The target is a DUF3006 domain-containing protein from Halobacteria.

Target sequence: MVQCWLVERDYGSRNLITLVYATPDGERVNRKEVPITAIRNGALTVTAAKDVDETDLSAADDPERYRQEVERVRSDHDPDDEL

Starting nanobody, numbered sequentially along the chain: QVQLVESGGGLVQPGGSLRLSCVASGFDDDLFPFMIFGWFRQAPGKEREGLSRIDTGKRVTTSYSDSVKGRFTISRDNAKNTVYLQMNSLKPEDTAVYYCARLRMSGFRFDSSDYWGQGTQVTVSS

Here is the predicted structure of the unmutated complex.
Amino acid sequence: MVQCWLVERDYGSRNLITLVYATPDGERVNRKEVPITAIRNGALTVTAAKDVDETDLSAADDPERYRQEVERVRSDHDPDDEL
Amino acid sequence: QVQLVESGGGLVQPGGSLRLSCVASGFDDDLFPFMIFGWFRQAPGKEREGLSRIDTGKRVTTSYSDSVKGRFTISRDNAKNTVYLQMNSLKPEDTAVYYCARLRMSGFRFDSSDYWGQGTQVTVSS
Repeated sequence: MVQCWLVERDYGSRNLITLVYATPDGERVNRKEVPITAIRNGALTVTAAKDVDETDLSAADDPERYRQEVERVRSDHDPDDEL
Repeated sequence: QVQLVESGGGLVQPGGSLRLSCVASGFDDDLFPFMIFGWFRQAPGKEREGLSRIDTGKRVTTSYSDSVKGRFTISRDNAKNTVYLQMNSLKPEDTAVYYCARLRMSGFRFDSSDYWGQGTQVTVSS
């Protein structure tokens, strides 16, 4: 388990939200597309950070950009802040 | 697709104030509170400049560029799907087209998958 921080929120035109959580060094990410309804009905709470199993992490394609975003998010939020 | 429509621009004297609005549509209204918004501007012959951004959540956070900090205030009204930029103490160098943007990340970095409005002209002239 690694604490990862929310670095991207993106809407698709298909009622899906892409959430990207990155490791503090920006080198690895957990990327998931989730249905909007999961957020609307409370099945998924989007927090500033979450613990991610290392087997669910993959290499980031722009580590420095994600590292900078993690620094911004950590500066602005506690890990449990709902976003 | 997300659509952003800016309004509230115009001609104002130095030292004056304007309030810009950005109405967002084209998505489920329940999602507006999850969106990050920013204001940018572009003066003729200059690169687009990030001014302010507003994040989401129970503790809404804001940030400002040094050029506008203390004079401009970003805010949002989630019930109206609207983002605002209150601009005080306007100077001739604030003359530009002002753009609202929906951002995937909190930095002032534009990305091809971000959304922009068409802009609203602000002119500050003595």

All structures and changes in binding described here come from computation, not measurement.

## Trial 1

The first substitutions in the binder are K58→G + M105→I + S106→R. In CDR2, K58 only grazes target E82. In CDR3, M105 nestles against target E8, R65, Y66 and E69, while S106 hydrogen-bonds to E69 through both backbone and side chain.

The variant is a poorer predicted binder, so the starting sequence remains the working design. It cannot be placed reliably on the target, which leaves the cause uncertain. Branched isoleucine may fit badly where flexible methionine sat, or arginine may be too long to reproduce serine's side-chain hydrogen bond.

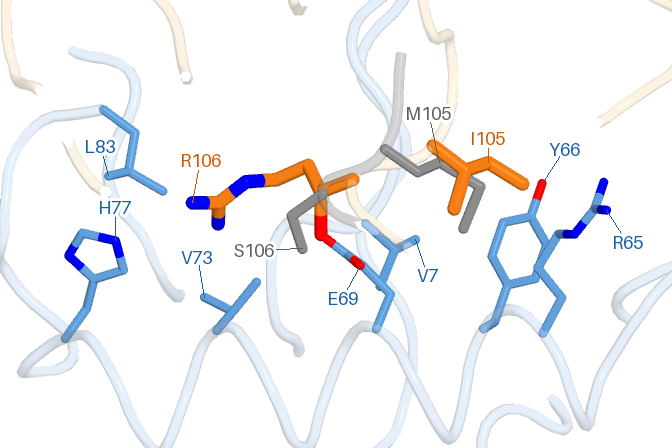
M105→I + S106→R near target R65, Y66 and E69, with old side chains gray, new ones orange and target residues blue. Throughout, dashed lines are the polar contacts of just the one model drawn; the discussion ignores those that don't recur across predictions.

## Trial 2

Next comes I36→V + G57→D. Binder I36, in CDR1, rests against R9 on a target strand, and G57, in CDR2, brushes target E82 and L83.

The modelled interface deteriorates, and the pair is dropped. V36 hardly reaches R9, and D57 finds no lasting partner. The shorter valine probably gives up useful packing, and an aspartate near acidic E82 may also be unwelcome.

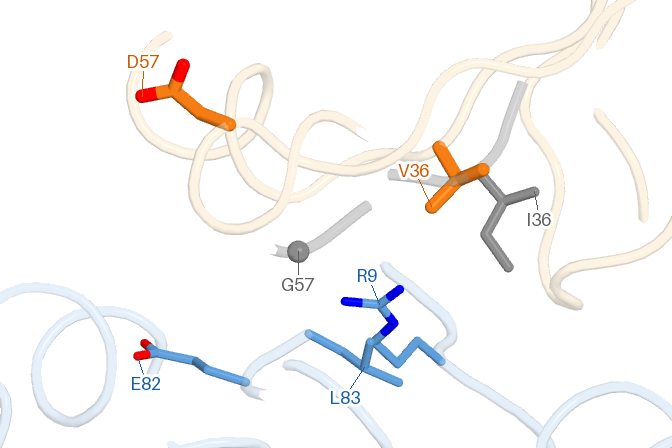
I36→V + G57→D with target R9, E82 and L83.

## Trial 3

L31→I + M35→D alters two hydrophobic CDR1 residues: L31 lies against target I36, and M35 against target Y11.

By the model, this design is less likely to bind, and it is set aside. No dependable bound arrangement emerges. A plausible cause is the exchange of methionine for a short, charged side chain beside an aromatic ring, though the two substitutions are not separated here.

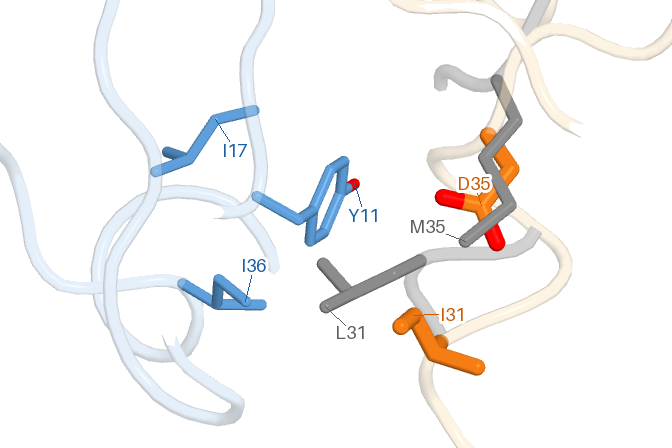
L31→I + M35→D with target Y11, I17 and I36.

## Trial 4

D55→E + S112→D lengthens one acid and adds another. D55, in CDR2, forms a salt bridge with target R9, while S112, in CDR3, has no regular partner.

The result is a better predicted binder and becomes the working design. E55 keeps the bridge, packs along R9 and hydrogen-bonds to target H77, although it also approaches the like charge of target D76. D112 pairs with target R65, and the backbone of binder F34 gains a hydrogen bond to R9. Glutamate's longer reach and the new charge pair could both contribute.

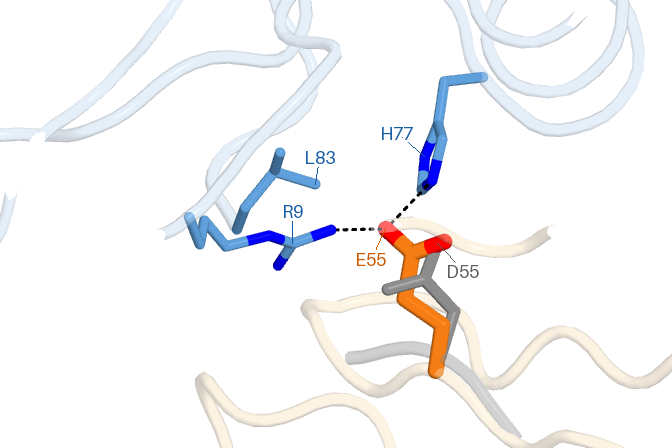
D55→E with target R9, H77 and L83.

## Trial 5

L31→I + R59→K + R104→K makes a conservative change in each CDR. L31 touches target I36 and I39. R59 bonds to the backbone of target D76 and pairs with D81. R104 lies along target R9 and D10, bonding backbone to backbone with R9 and bridging to E8, but sits near positively charged target R65.

The modelled interface improves, and all three are carried forward. I31 now meets target I17 and I36, and K59 retains arginine's interactions while adding packing against target H77. K104 keeps the backbone bond but sheds both the E8 bridge and the close approach to R65. Elsewhere, binder R102 gains a bridge to D10, while binder D28 and K58 lose contacts with target R40 and E82, respectively. Better packing and less repulsion may outweigh those losses.

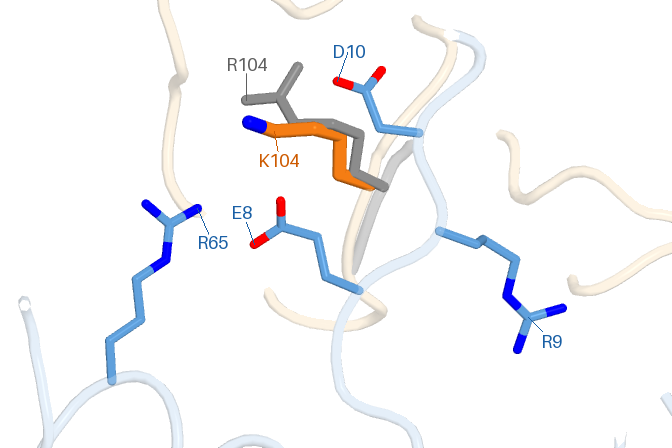
R104→K with target E8, R9, D10 and R65.

## Trial 6

In P33→G + G107→S, the CDR1 proline has no consistent target contact, and the CDR3 glycine hydrogen-bonds through its backbone to target E69.

This version is more likely to bind, by the model, and takes over as the working design. G33 stays out of contact, S107 skims target E69 and R72, and binder M35 settles against target Y11 again. The new residues' own contacts explain little, though removing proline might let CDR1 seat itself better.

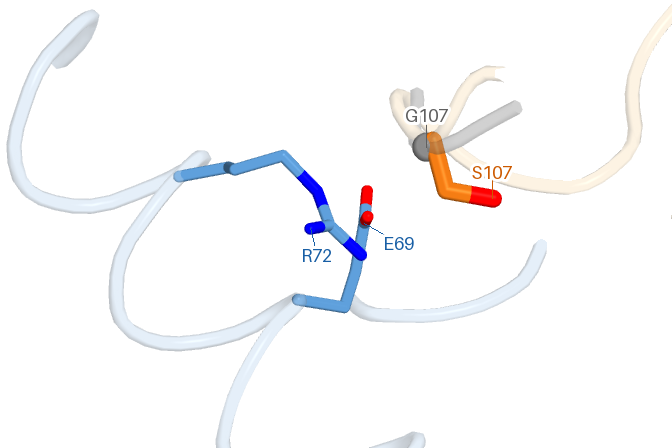
G107→S with target E69 and R72.

## Trial 7

V60→G + T61→I changes neighbours in CDR2. V60 makes no lasting contact, and T61 leans on target D76.

Predicted binding is essentially unchanged, so the working design stands. I61 still meets D76, and G60 has no partner. Binder F34 loses its backbone bond to target R9, and binder M35 its packing on target Y11. Either these shifts matter little or opposing effects cancel.

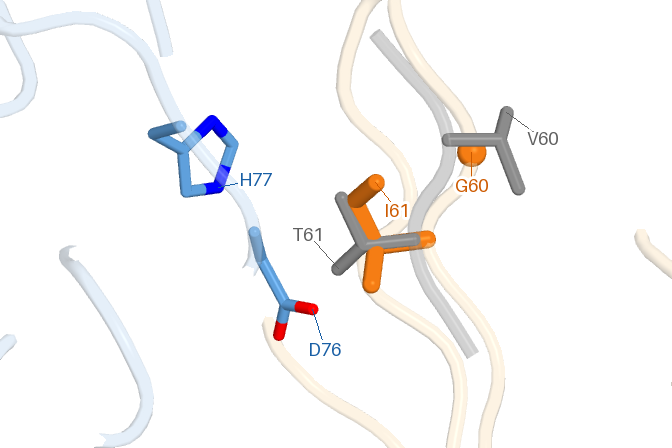
V60→G + T61→I with target D76 and H77.

## Trial 8

D30→S + T61→I combines the same isoleucine with a CDR1 change. Beforehand, D30 rests on target R40 and T61 on target D76.

The design is about as likely to bind as before, by the model, and is not adopted. S30 preserves the R40 contact, and I61 extends to target H77 as well as D76. That extra packing brings no evident net benefit in this combination.

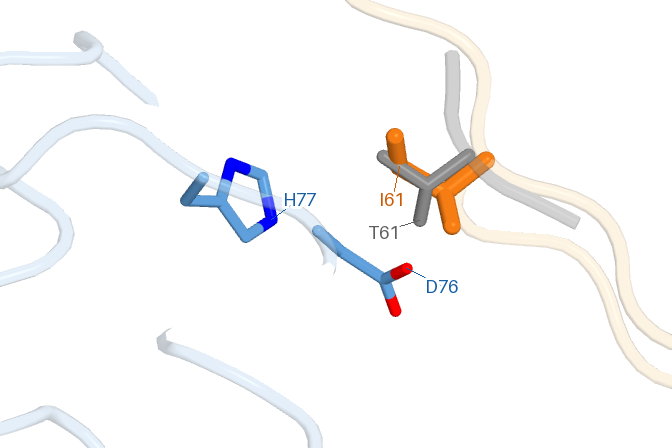
T61→I beside target D76 and H77.

## Trial 9

The pairing is now T61→I + F108→L. T61 sits against target D76, while F108, in CDR3, has no stable contact with the target.

The modelled interface improves, and both substitutions join the working design. I61 covers target D76 and H77, and L108 remains off the interface. Since T61→I brings no gain in its other pairings, leucine may be helping indirectly, perhaps through loop shape. It is never tested alone, however, and the contacts do not settle the question.

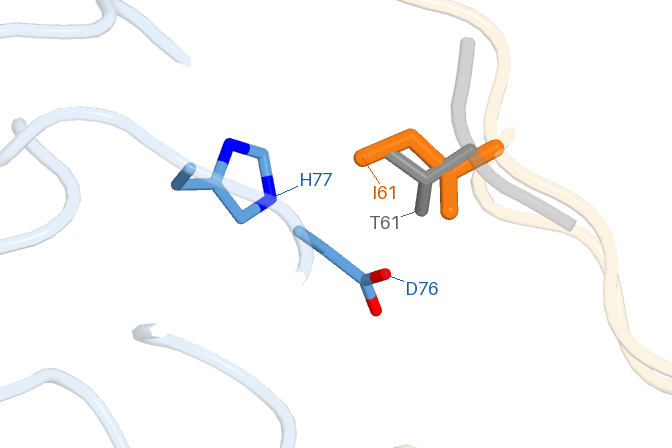
T61→I shown with target D76 and H77.

## Trial 10

F37→M + R109→S involves little direct contact. F37, in CDR1, does not regularly meet the target, and R109, in CDR3, only brushes target Q68.

A poorer predicted binder results, and neither change is kept. Neither new residue engages the target, though binder K58 gains contact with target E82. The contacts give no clear reason for the decline, but F37 might support the nanobody's own structure.

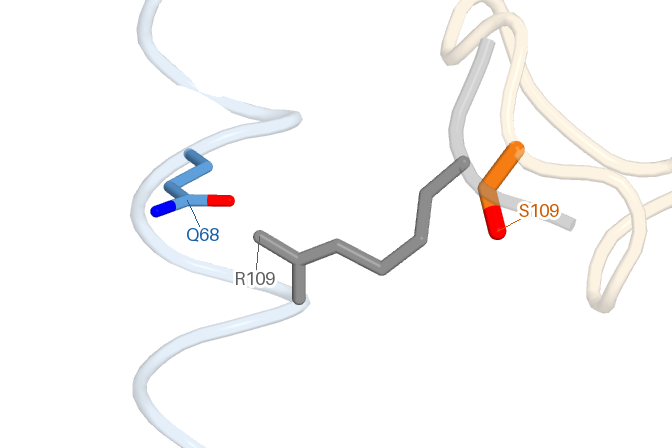
R109→S with target Q68.

## Trial 11

I36→W + R53→S + Y115→I spans all three CDRs. Binder I36 lies against target R9, R53 forms a salt bridge with target D76, and Y115 lightly touches target D10, Y11 and G12.

By the model, the variant is far less likely to bind, and it is discarded. W36 only grazes R9, while S53 and I115 have no steady partners. Despite some new CDR3 contacts, binder R102 loses its bridge to D10 and binder F27 leaves Y11. The missing D76 bridge and an oversized tryptophan are both plausible causes.

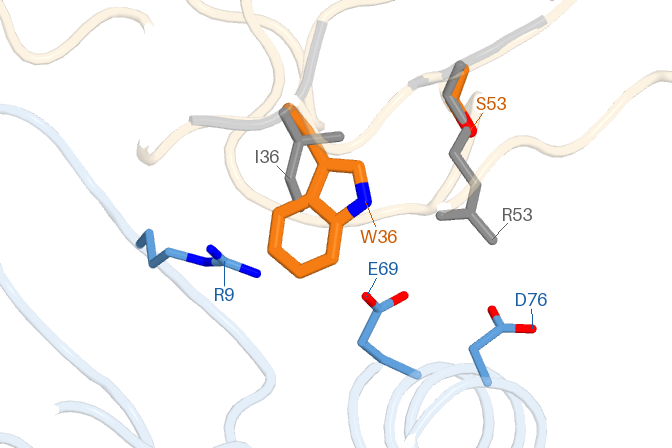
I36→W + R53→S with target R9, E69 and D76.

## Trial 12

D29→F + M105→F introduces two aromatic rings. D29, in CDR1, has no settled partner, whereas M105 sits among target E8, R65, Y66 and E69.

The modelled interface deteriorates sharply, leaving the working design as it was. F29 makes no lasting contact, and F105 keeps methionine's neighbours while adding target V7. However, binder D112 replaces D111 in bridging to R65, binder D114 approaches acidic target D10, and binder F27 loses target Y11. The rigid ring may displace CDR3, although an effect of F29 on CDR1 cannot be excluded.

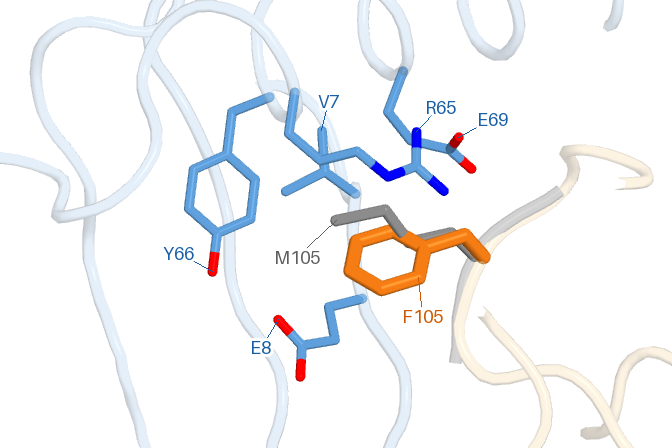
M105→F with target V7, E8, R65, Y66 and E69.

## Trial 13

D28→A + I31→L + F34→N falls within CDR1. D28 skims target Y11 and I36, and I31 contacts both along with I17. F34 lies against target R9, I17, L19, V46 and L83, with its backbone bonded to R9.

This is a poorer predicted binder and goes no further. A28 remains marginal, and L31 misses I17. N34 keeps the R9 bond and adds one to the backbone of L83, but the ring's packing disappears. A small polar residue probably cannot cover this largely hydrophobic patch.

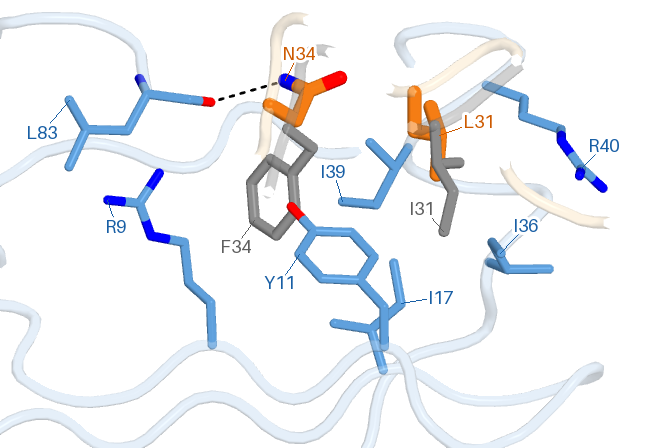
I31→L + F34→N with target R9, Y11, I17, I36 and L83.

## Trial 14

M35→G + F37→M removes the side chain that rests on target Y11 and revisits F37, which lacks a regular target contact.

The design is less likely to bind, by the model, and is rejected. G35 just brushes target R9, and M37 stays out of contact. CDR3 gains interactions, but hydrogen bonds from binder F34 to R9 and binder E55 to target H77 vanish. Uncovering Y11 may be costly, though F37→M also features in the decline in trial 10.

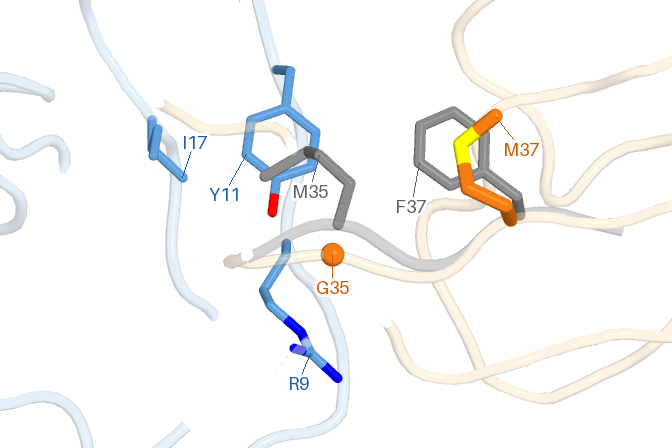
M35→G + F37→M with target R9, Y11 and I17.

## Trial 15

F34→Y + S107→P adds a hydroxyl to the ring lying on target R9, I17, L19, V46 and L83, and replaces a serine whose backbone now bonds to target E69.

The modelled interface deteriorates, so both are left behind. Y34 shifts to target I39 and L83 and loses the R9 bond, while P107 rests on target R72 without bonding to E69. The hydroxyl may suit the nonpolar patch poorly, and proline has no backbone NH to donate.

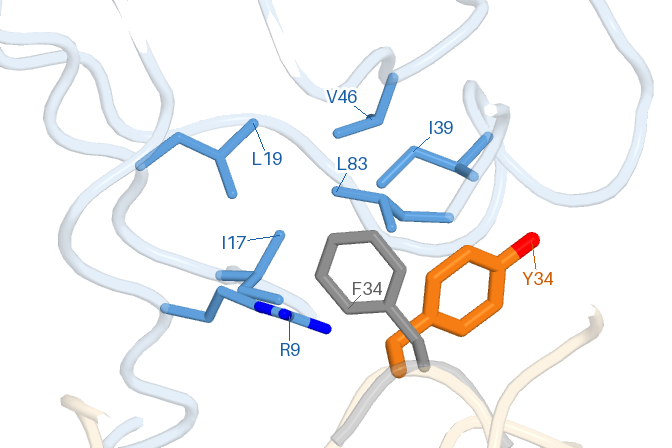
F34→Y with target R9, I17, L19, I39, V46 and L83.

## Trial 16

F34→Q + Y115→W replaces the same phenylalanine on its hydrophobic patch, together with the CDR3 tyrosine that skirts target D10, Y11 and G12.

The outcome is a poorer predicted binder, and the working design is retained. Q34 leaves the patch for Y11, binder F27 loses its own Y11 contact, and W115 only grazes G12. As with asparagine and tyrosine, added polarity at position 34 is a likely liability.

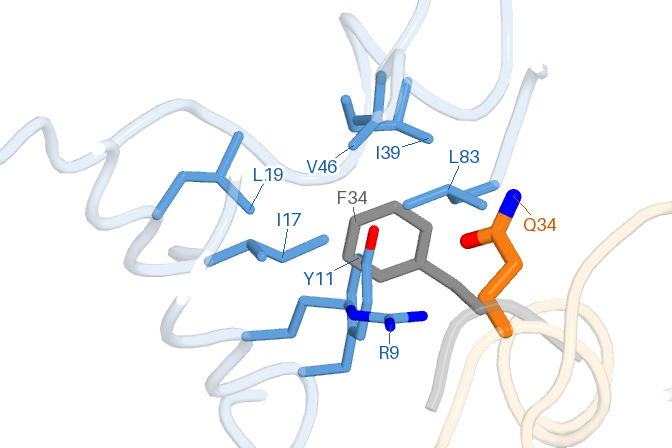
F34→Q with target R9, Y11, I17, L19, V46 and L83.

## Trial 17

G26→F + M35→Y + I36→E again concerns CDR1. G26 lightly touches target Y11, M35 rests against it, and binder I36 lies along target R9.

By the model, this combination is much less likely to bind, and it is not kept. F26 has no stable contact, and Y35 only skims target Y11 and I17. E36 does form a salt bridge with R9, but binder F27, R102 and D111 lose interactions with target Y11, D10 and R65, respectively. The new charge pair apparently cannot offset the disturbance, which may come from crowding around Y11 or from partly burying glutamate.

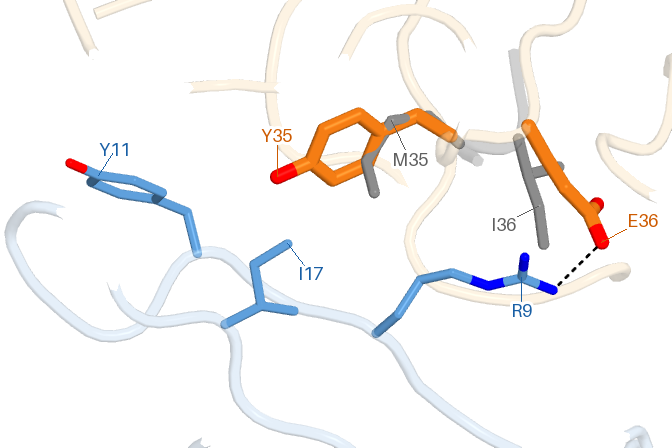
M35→Y + I36→E with target R9, Y11 and I17.

## What the predictions favor

The best design is the one from trial 9, a far better predicted binder than the start, with a confidently modelled interface. It carries L31→I + P33→G + D55→E + R59→K + T61→I + R104→K + G107→S + F108→L + S112→D.

Final sequence: QVQLVESGGGLVQPGGSLRLSCVASGFDDDIFGFMIFGWFRQAPGKEREGLSRIETGKKVITSYSDSVKGRFTISRDNAKNTVYLQMNSLKPEDTAVYYCARLKMSSLRFDDSDYWGQGTQVTVSS

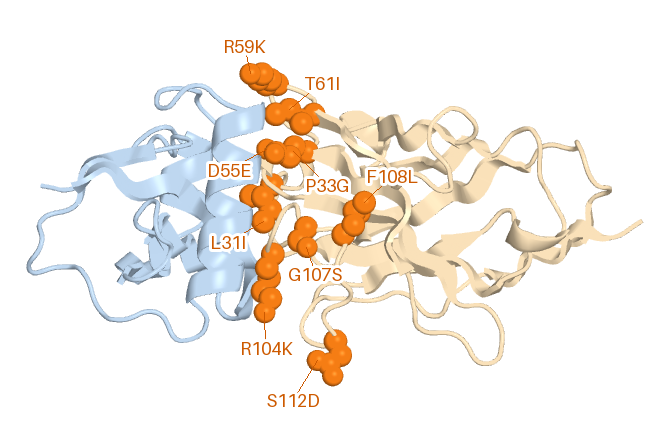
The final complex, with the target pale blue, the binder pale orange and side chains that differ from the start as orange spheres.

Because the substitutions come in groups, individual preferences are inferences. In CDR1, the predictions favor well-fitted hydrophobic side chains: F34 on the patch formed by target I17, L19, V46 and L83, binder I36 along target R9, and binder F27, I31 and M35 around target Y11.

In CDR2 they favor complementary charges, with E55 facing target R9, and R53, K58 and K59 facing target D76, E82 and D81, respectively. Binder I61 adds packing at target D76 and H77. In CDR3, R102 and D111 pair with target D10 and R65, K104 bonds backbone to backbone with target R9, and flexible M105 and small S106 and S107 fit against the target helix at E69.

The predictions argue against polar replacements at binder position 34, shrinking, enlarging or charging 35 and 36, branched or aromatic residues at 105, proline at 107, and removing F37 or the charge at 53. They favor preserving this close packing and the backbone hydrogen bonds over adding a bigger ring or another salt bridge at their expense.